The target is a ubiquitin-like domain from a land plant protein. The site spans a helix, which presents E26, Q29, K30, H32, V33 and L34, and the exposed edge of the neighbouring strand around F15 and Q17.

Target sequence: MAMYIRVKRDKATYFIQCDPTEKVLEIKQKLHVLIDKPVNDQRLFLMPNGEVLDDSKSLADQKVENDAVVALTLRKG

The starting binder is a nanobody, numbered sequentially along its chain: QVQLQESGGGLVQAGGSLRLSCAVSGSRPSPALMGWYRQAPGKQREFVASITRGGDTLYRDSVKGRFTISRDNAKNTVYLQMNSLKPEDTAVYYCNAVLLKRGGEITLLQYWGQGTQVTVSS

In silico complex, binder last:
């Protein structure tokens, strides 16, 4: 059950413990507490190809594997 | 050791109410995020509600307006007030806590309770 992803924003890396069946929306809620930005302001991309992750689908459904690198950007400035 | 203990589950008729509680021990400071998930037989575990240490909430659409999440940071306890219960709410409800670990790099760790059964009869 222990899985983590590496969420990268600028020069920071956050390690997020999660479950493969979690939806991306739940990952964004964890990031909300860390970066103080609500889920609707967040965009997540699976690296290296930059595929946009869909909030309503699980990590497993989108082939996000253990130790995956996920880029974080914020909507609007 | 971080431990989560749920209570408050049970059997209730449709339209009734229950209040779940989850006490978190071994966490200092209090968890950054606390929440509730549920799992019905044969289904995947699904998000129900969460609340940050600062009181910001997020709800699953199907429970919004019927369920209220709250927390008492001094007691390290999260609550789920469930009103207007429907048979579709029948599930094992799991408490979840997310702790921030600072070191070289920041890590978010999550912990789960053992679950409490909620059964809503028609």
């Amino acid at each position: 059950m222990a899985m983590y992803i590496r969420v990268k924003r600028d020069k920071a890396t956050y390690f997020i413990q999660c479950d493969p069946t979690e939806k991306v929306l739940e990952i964004k809620q964890k990031l909300h507490v860390l970066i103080d930005k609500p889920v609707n302001d967040q965009r997540l991309f699976l690296m290296p190809n930059g595929e946009v992750l869909d909030d309503s689908k699980s990590l497993a459904d989108q082939k996000v594997e253990n130790d995956a690198v996920v880029a974080l950007t914020l909507r609007k400035g | 050791q971080v431990q989560l203990q749920e209570s408050g589950g049970g059997l209730v008729q449709a339209g009734g109410s229950l209040r779940l509680s989850c006490a978190v021990s071994g966490s200092r400071p209090s968890p950054a995020l606390m929440g509730w998930y549920r799992q019905a037989p044969g289904k995947q575990r699904e998000f129900v509600a969460s609340i940050t240490r600062g009181g910001d909430t997020l709800y699953r659409d199907s429970v919004k307006g019927r369920f209220t999440i709250s927390r008492d940071n001094a007691k390290n306890t999260v609550y789920l007030q469930m009103n207007s219960l429907k048979p579709e709410d029948t599930a094992v409800y799991y408490c979840n806590a997310v702790l921030l670990k600072r070191g070289g790099e920041i890590t978010l760790l999550q912990y789960w309770g053992q679950g409490t059964q909620v059964t809503v009869s028609s």

Every structure and binding outcome here is computed rather than measured. In the starting model, the binder's CDR1, CDR2 and framework residues Y37 and F47 face the target helix, while CDR3 pairs with the target strand through backbone hydrogen bonds from I106 and A108's position, occupied at this stage by leucine. Each trial modifies the best design so far, the template, which stays in place unless a variant surpasses it.

The first trial is L108G, in CDR3. Set against the template, its predicted binding is far inferior. The backbone hydrogen bonds to target F15 and Q17 survive, but the leucine's contacts with target I16 and K30 go, and binder I106 loses target L34. Glycine leaves nothing to fill the space and may also make this paired stretch too flexible.

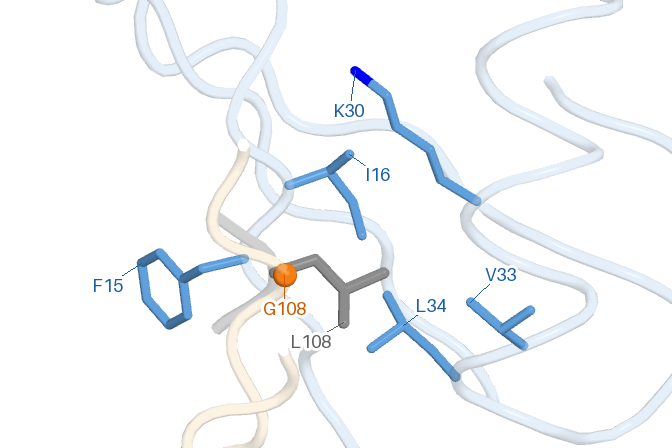
L108G beside target F15, I16, K30, V33 and L34, with the old side chain in gray, the new in orange and target residues in blue. Throughout, dashed lines are the polar contacts of just the one model drawn; the text goes by what most predictions agree on, which may be fewer bonds.

Next comes Q110R, further along CDR3. The predicted result is a large setback. Glutamine hydrogen-bonds to both E22 and K30 of the target. Arginine forms salt bridges with target D19 and E22, but brings its positive charge near K30. Trading a hydrogen bond to that lysine for repulsion plausibly costs more than the exposed salt bridges return.

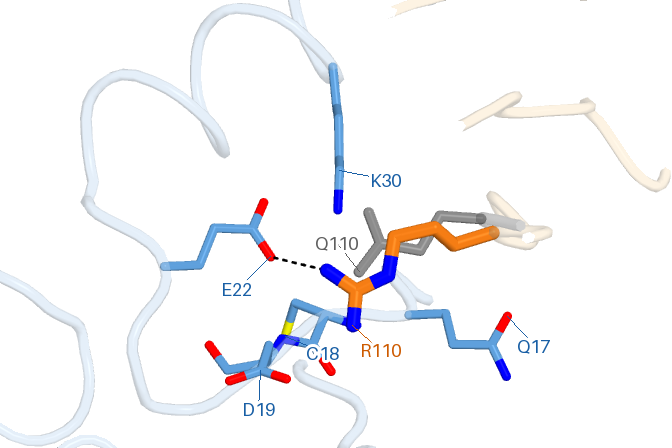
Q110R with target Q17, C18, D19, E22 and K30.

The variant carrying V98G and L108R, modelled with the target, appears to be a much weaker binder. Both original CDR3 side chains lie against target K30, and the variant cannot be placed reliably, so its contacts are unknown. Removing one nonpolar neighbour of the lysine and making the other positive could both do harm.

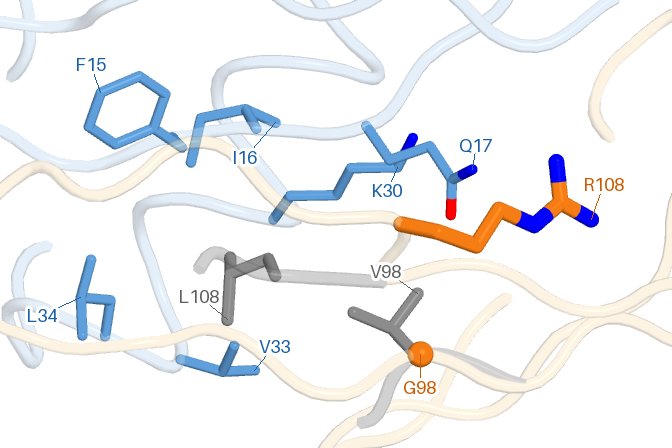
L108R and V98G laid onto the earlier design's pose, with target F15, I16, Q17, K30, V33 and L34.

Following L33I in CDR1 and S50P in CDR2, the binder is predicted to bind much more weakly. In the template, L33 rests across target Q29, K30 and V33, and S50 hydrogen-bonds to Q29. Again the model yields no trustworthy arrangement. Proline lacks serine's hydroxyl and may distort the binder's own strand, though the differently branched isoleucine could also contribute.

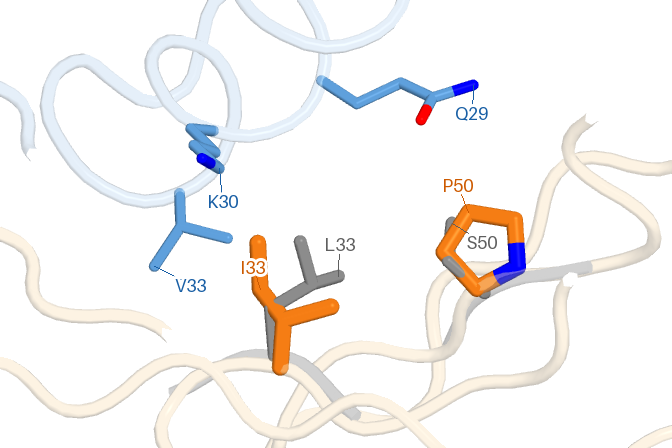
L33I and S50P with target Q29, K30 and V33.

The next trial pairs T107I with L108A in CDR3. Put simply, the binder is expected to stick more tightly. Isoleucine keeps threonine's contact with target F15 and offers the ring a more hydrophobic partner. Alanine retains the backbone pairing and touches target I16, giving up K30. Binder I106 loses target L34, but L100 gains target V33 and R102 hydrogen-bonds to the backbone of L34. A small side chain at 108 may let the loop settle against the helix without glycine's flexibility. Credit belongs to the pair, and both enter the template.

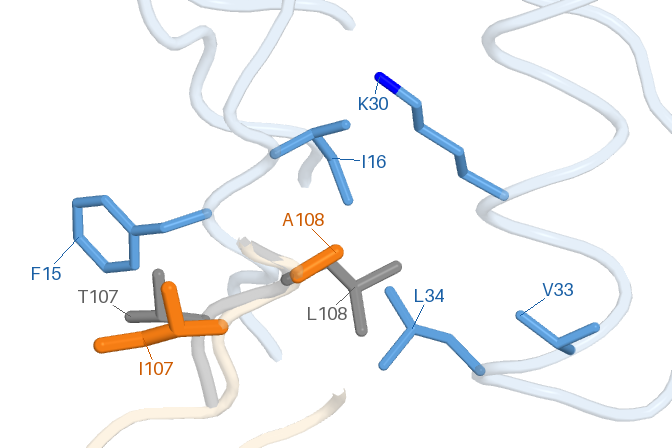
L108A and T107I with target F15, I16, K30, V33 and L34.

With E105Q and L109N, also in CDR3, computed binding is superior to the template's. Position 105 loses its charge and stays against target F15. At 109, a leucine touching target Q17 becomes an asparagine that hydrogen-bonds to target Y4, while binder A108 slips away from I16. The new hydrogen bond is an attractive explanation, but neither substitution is tested alone. Both are carried forward.

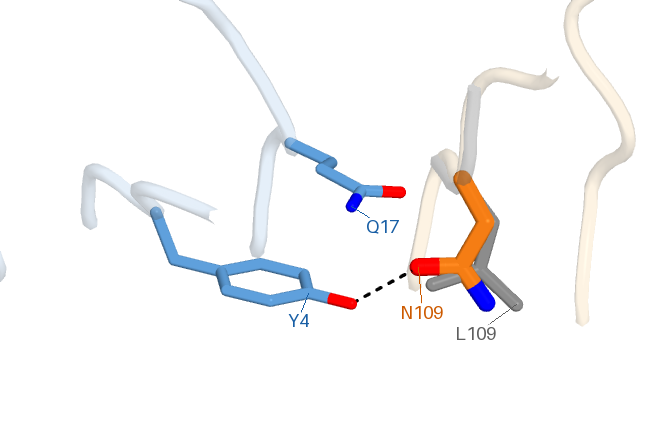
L109N with target Y4 and Q17.

For L58F, in CDR2, the prediction is an improvement. Leucine touches target L25 and Q29; phenylalanine leaves L25 and spreads across Q29, H32 and V39. Binder F47 now also reaches Q29, and binder D56 turns its contact with H32 into a hydrogen bond. The broad ring seems to cover this flank of the helix better, and F58 joins the template.

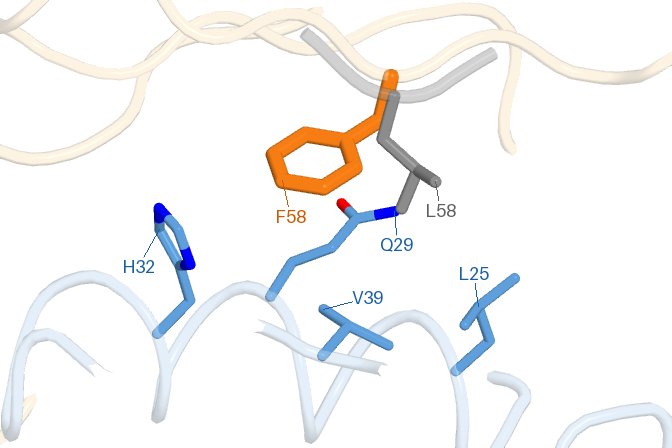
L58F with target L25, Q29, H32 and V39.

Modelled with L33M and Q105I, the nanobody looks like a weaker binder. Methionine keeps target Q29 and K30 but misses V33, and isoleucine at 105 makes no lasting contact where glutamine met target F15. Binder F58 also loses target V39, and framework Q44 loses target T21. Either substitution could account for the decline.

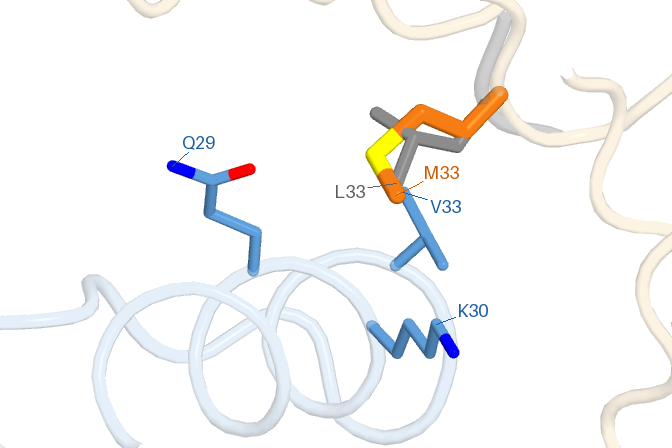
L33M with target Q29, K30 and V33.

After F58V and R102H, predicted binding is much weaker. Valine reaches only target Q29, leaving H32 and V39. Histidine at 102 does not reproduce arginine's hydrogen bond to the backbone of target L34 or find another stable partner. Both replacements appear too short, and their effects cannot be separated.

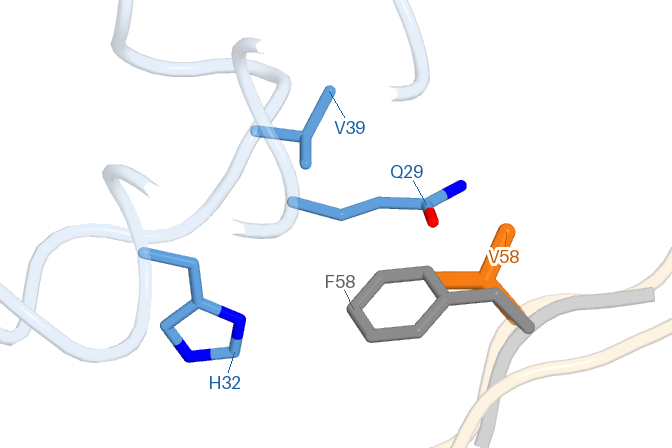
F58V with target Q29, H32 and V39.

On its own, F58S is expected to make the binder stick less tightly. Serine only grazes target Q29. The hydrogen bonds from binder S50 to Q29 and from D56 to H32 disappear too, along with the contact between Q44 and target T21. This suggests that the ring both covers the helix and steadies the polar contacts around it.

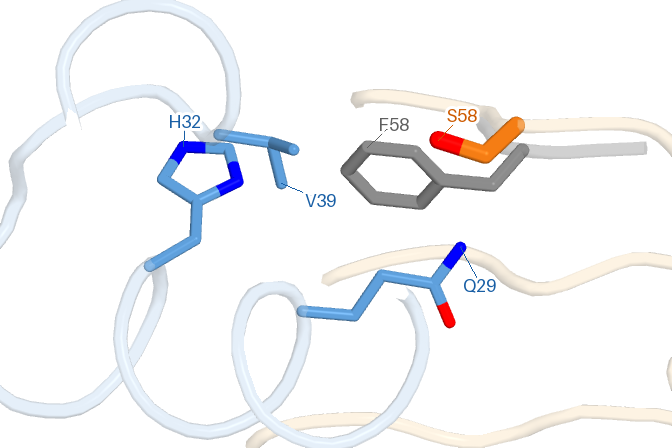
F58S with target Q29, H32 and V39.

Q110R is then tried on the current template, and its computed binding is far inferior. Arginine again bridges to target D19 and E22 while replacing the hydrogen bond to K30 with an encounter between positive charges. This time binder L100 also loses target V33, and R102 loses the backbone of L34. The same result in two backgrounds supports the idea that K30 prefers a neutral polar partner here.

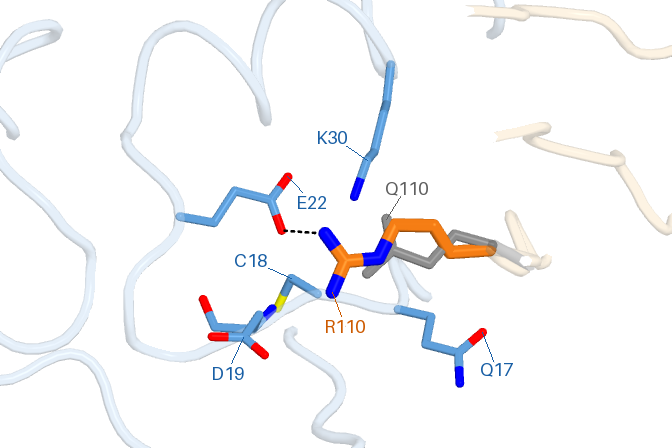
Q110R on the updated template, with target Q17, C18, D19, E22 and K30.

Together, I107V and N109M amount to a neutral change in the prediction. Valine still meets target F15. Methionine gives up the hydrogen bond to target Y4 and merely brushes Q17, while binder A108 regains I16. The Y4 bond therefore seems dispensable, or its loss is offset. The template keeps I107 and N109.

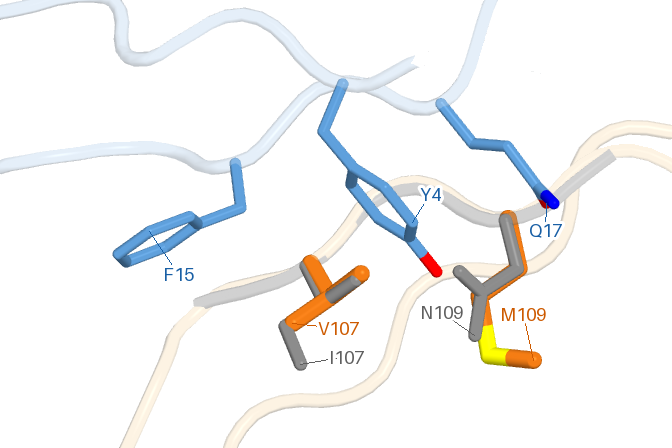
I107V and N109M with target Y4, F15 and Q17.

The variant with T52N in CDR2 and I107V is, as modelled, a much weaker binder. Both positions keep their target partners, V33 and F15 respectively. However, binder L33 loses V33, F58 loses H32, and D56 touches H32 without hydrogen-bonding to it. Since I107V was tolerated in the previous pairing, suspicion falls on the asparagine, which may unsettle its neighbours on the helix.

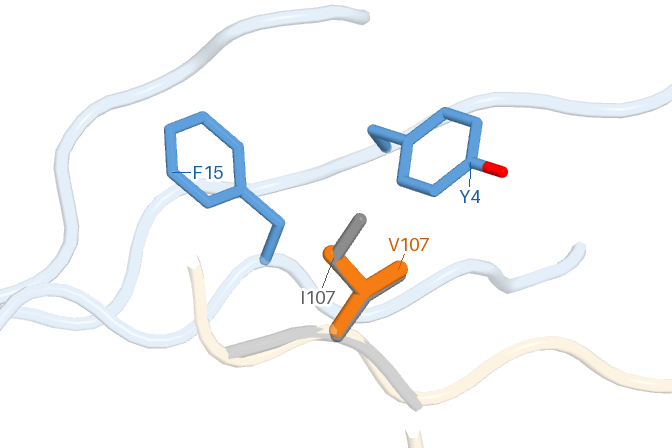
I107V with target Y4 and F15.

Following L100A and A108L, the binder is predicted to bind more weakly. Leucine at 100 covers target V33 and L34, whereas alanine scarcely reaches L34. The restored leucine at 108 contacts target I16, K30 and L34, and binder I106 regains L34. These additions evidently do not compensate, perhaps because coverage of the helix by L100 matters more.

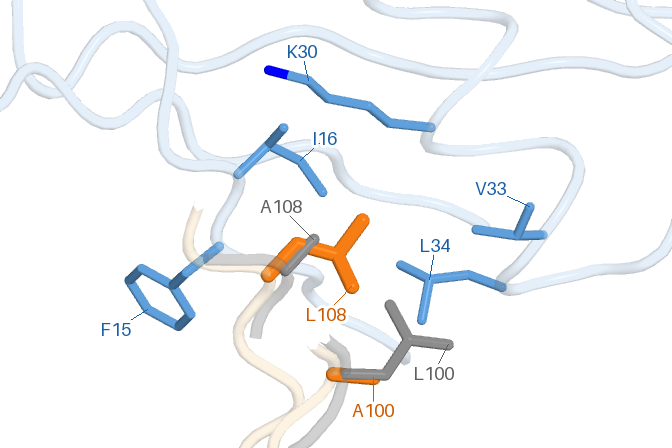
A108L and L100A with target F15, I16, K30, V33 and L34.

In plain terms, T52S with F58H is expected to loosen the binder's hold. Serine, lacking threonine's methyl group, almost loses target V33. Histidine keeps Q29 but neither H32 nor V39, and binder D56 no longer hydrogen-bonds to H32. A smaller, more polar ring does not reproduce phenylalanine's contacts here, although the serine may share the blame.

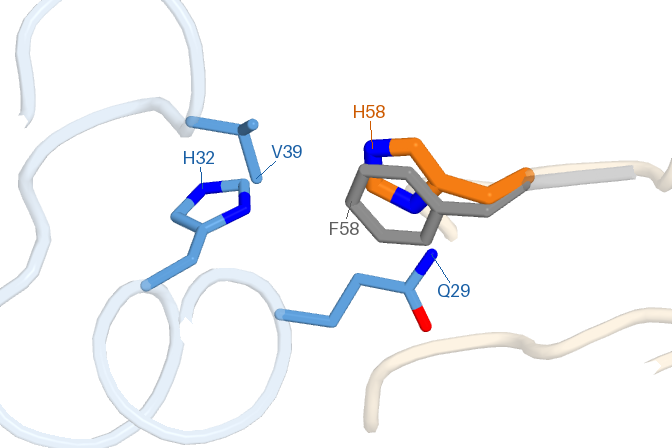
F58H with target Q29, H32 and V39.

With L100M and N109D, modelled binding is far inferior to the template's. Methionine holds target L34 but not V33, and binder R102 loses its hydrogen bond to the L34 backbone. Aspartate still hydrogen-bonds to target Y4. A poorer fit on the helix or the added charge could be responsible, but the contacts do not fully explain so large a drop.

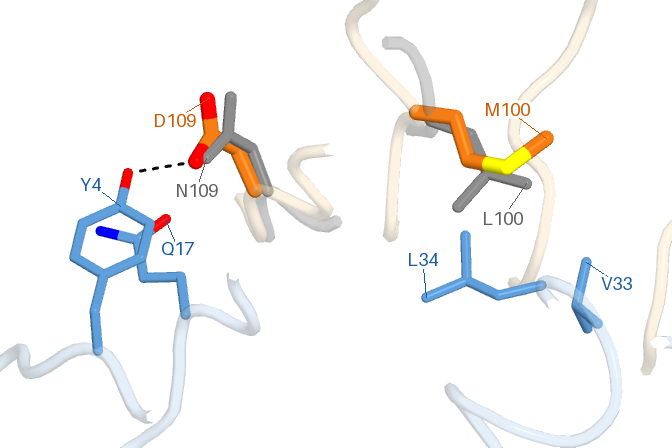
L100M and N109D with target Y4, Q17, V33 and L34.

For F58L with A108I, the prediction is a large setback. Leucine returns to target L25 and Q29, abandoning H32 and V39; binder F47 loses Q29, and D56 loses its hydrogen bond to H32. Isoleucine at 108 adds contacts with target I16, K30 and L34, and binder I106 regains L34. Reversing L58F probably explains part of the loss, and extra bulk at 108 again fails to rescue it.

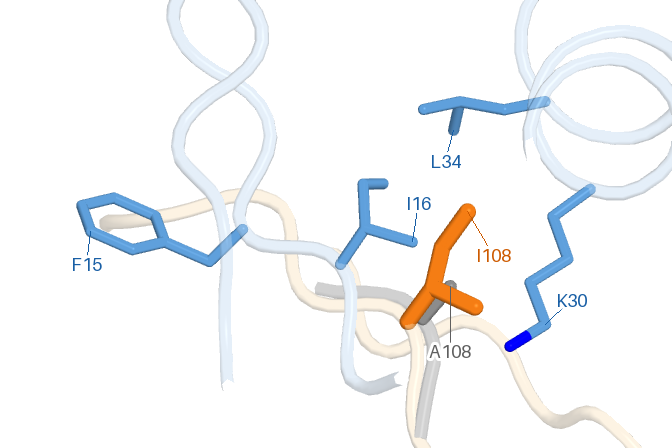
A108I with target F15, I16, K30 and L34.

The best design overall carries L58F, E105Q, T107I, L108A and L109N. It is predicted to bind far better than the starting nanobody, and its interface is modelled with confidence.

Final sequence: QVQLQESGGGLVQAGGSLRLSCAVSGSRPSPALMGWYRQAPGKQREFVASITRGGDTFYRDSVKGRFTISRDNAKNTVYLQMNSLKPEDTAVYYCNAVLLKRGGQIIANQYWGQGTQVTVSS

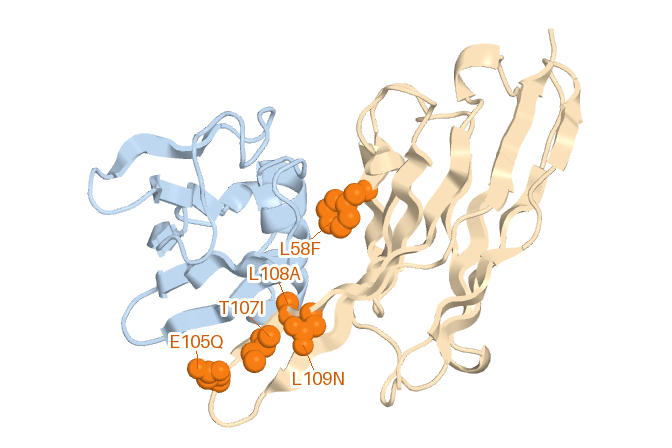
The final complex, with the target in pale blue, the binder in pale orange and side chains that differ from the start as orange spheres.

The predictions favor a binder that pairs with the target's strand edge while covering its helix. On the strand, binder I106 and A108 supply the backbone hydrogen bonds. Alanine suits 108 alongside isoleucine at 107, glycine is strongly disfavored, and bulkier residues bring no benefit in the combinations tried. Isoleucine or valine at 107 lies against target F15, as does Q105. Position 109 seems more permissive, with asparagine able to reach target Y4. Position 110 favors a neutral hydrogen-bonding partner for target K30, so arginine is best avoided despite the nearby acidic residues.

On the helix, the clearest preference is phenylalanine at binder position 58, spanning target Q29, H32 and V39. Less directly, paired substitutions favor keeping L33, T52 and L100 around target V33, V98 against K30, S50 bonded to Q29 and the long R102 reaching the L34 backbone. Binder Y37 and F47 meet target E26 but remain untested. Above all, the models discourage substitutions that uncover V33 or H32, or that bring positive charge close to K30.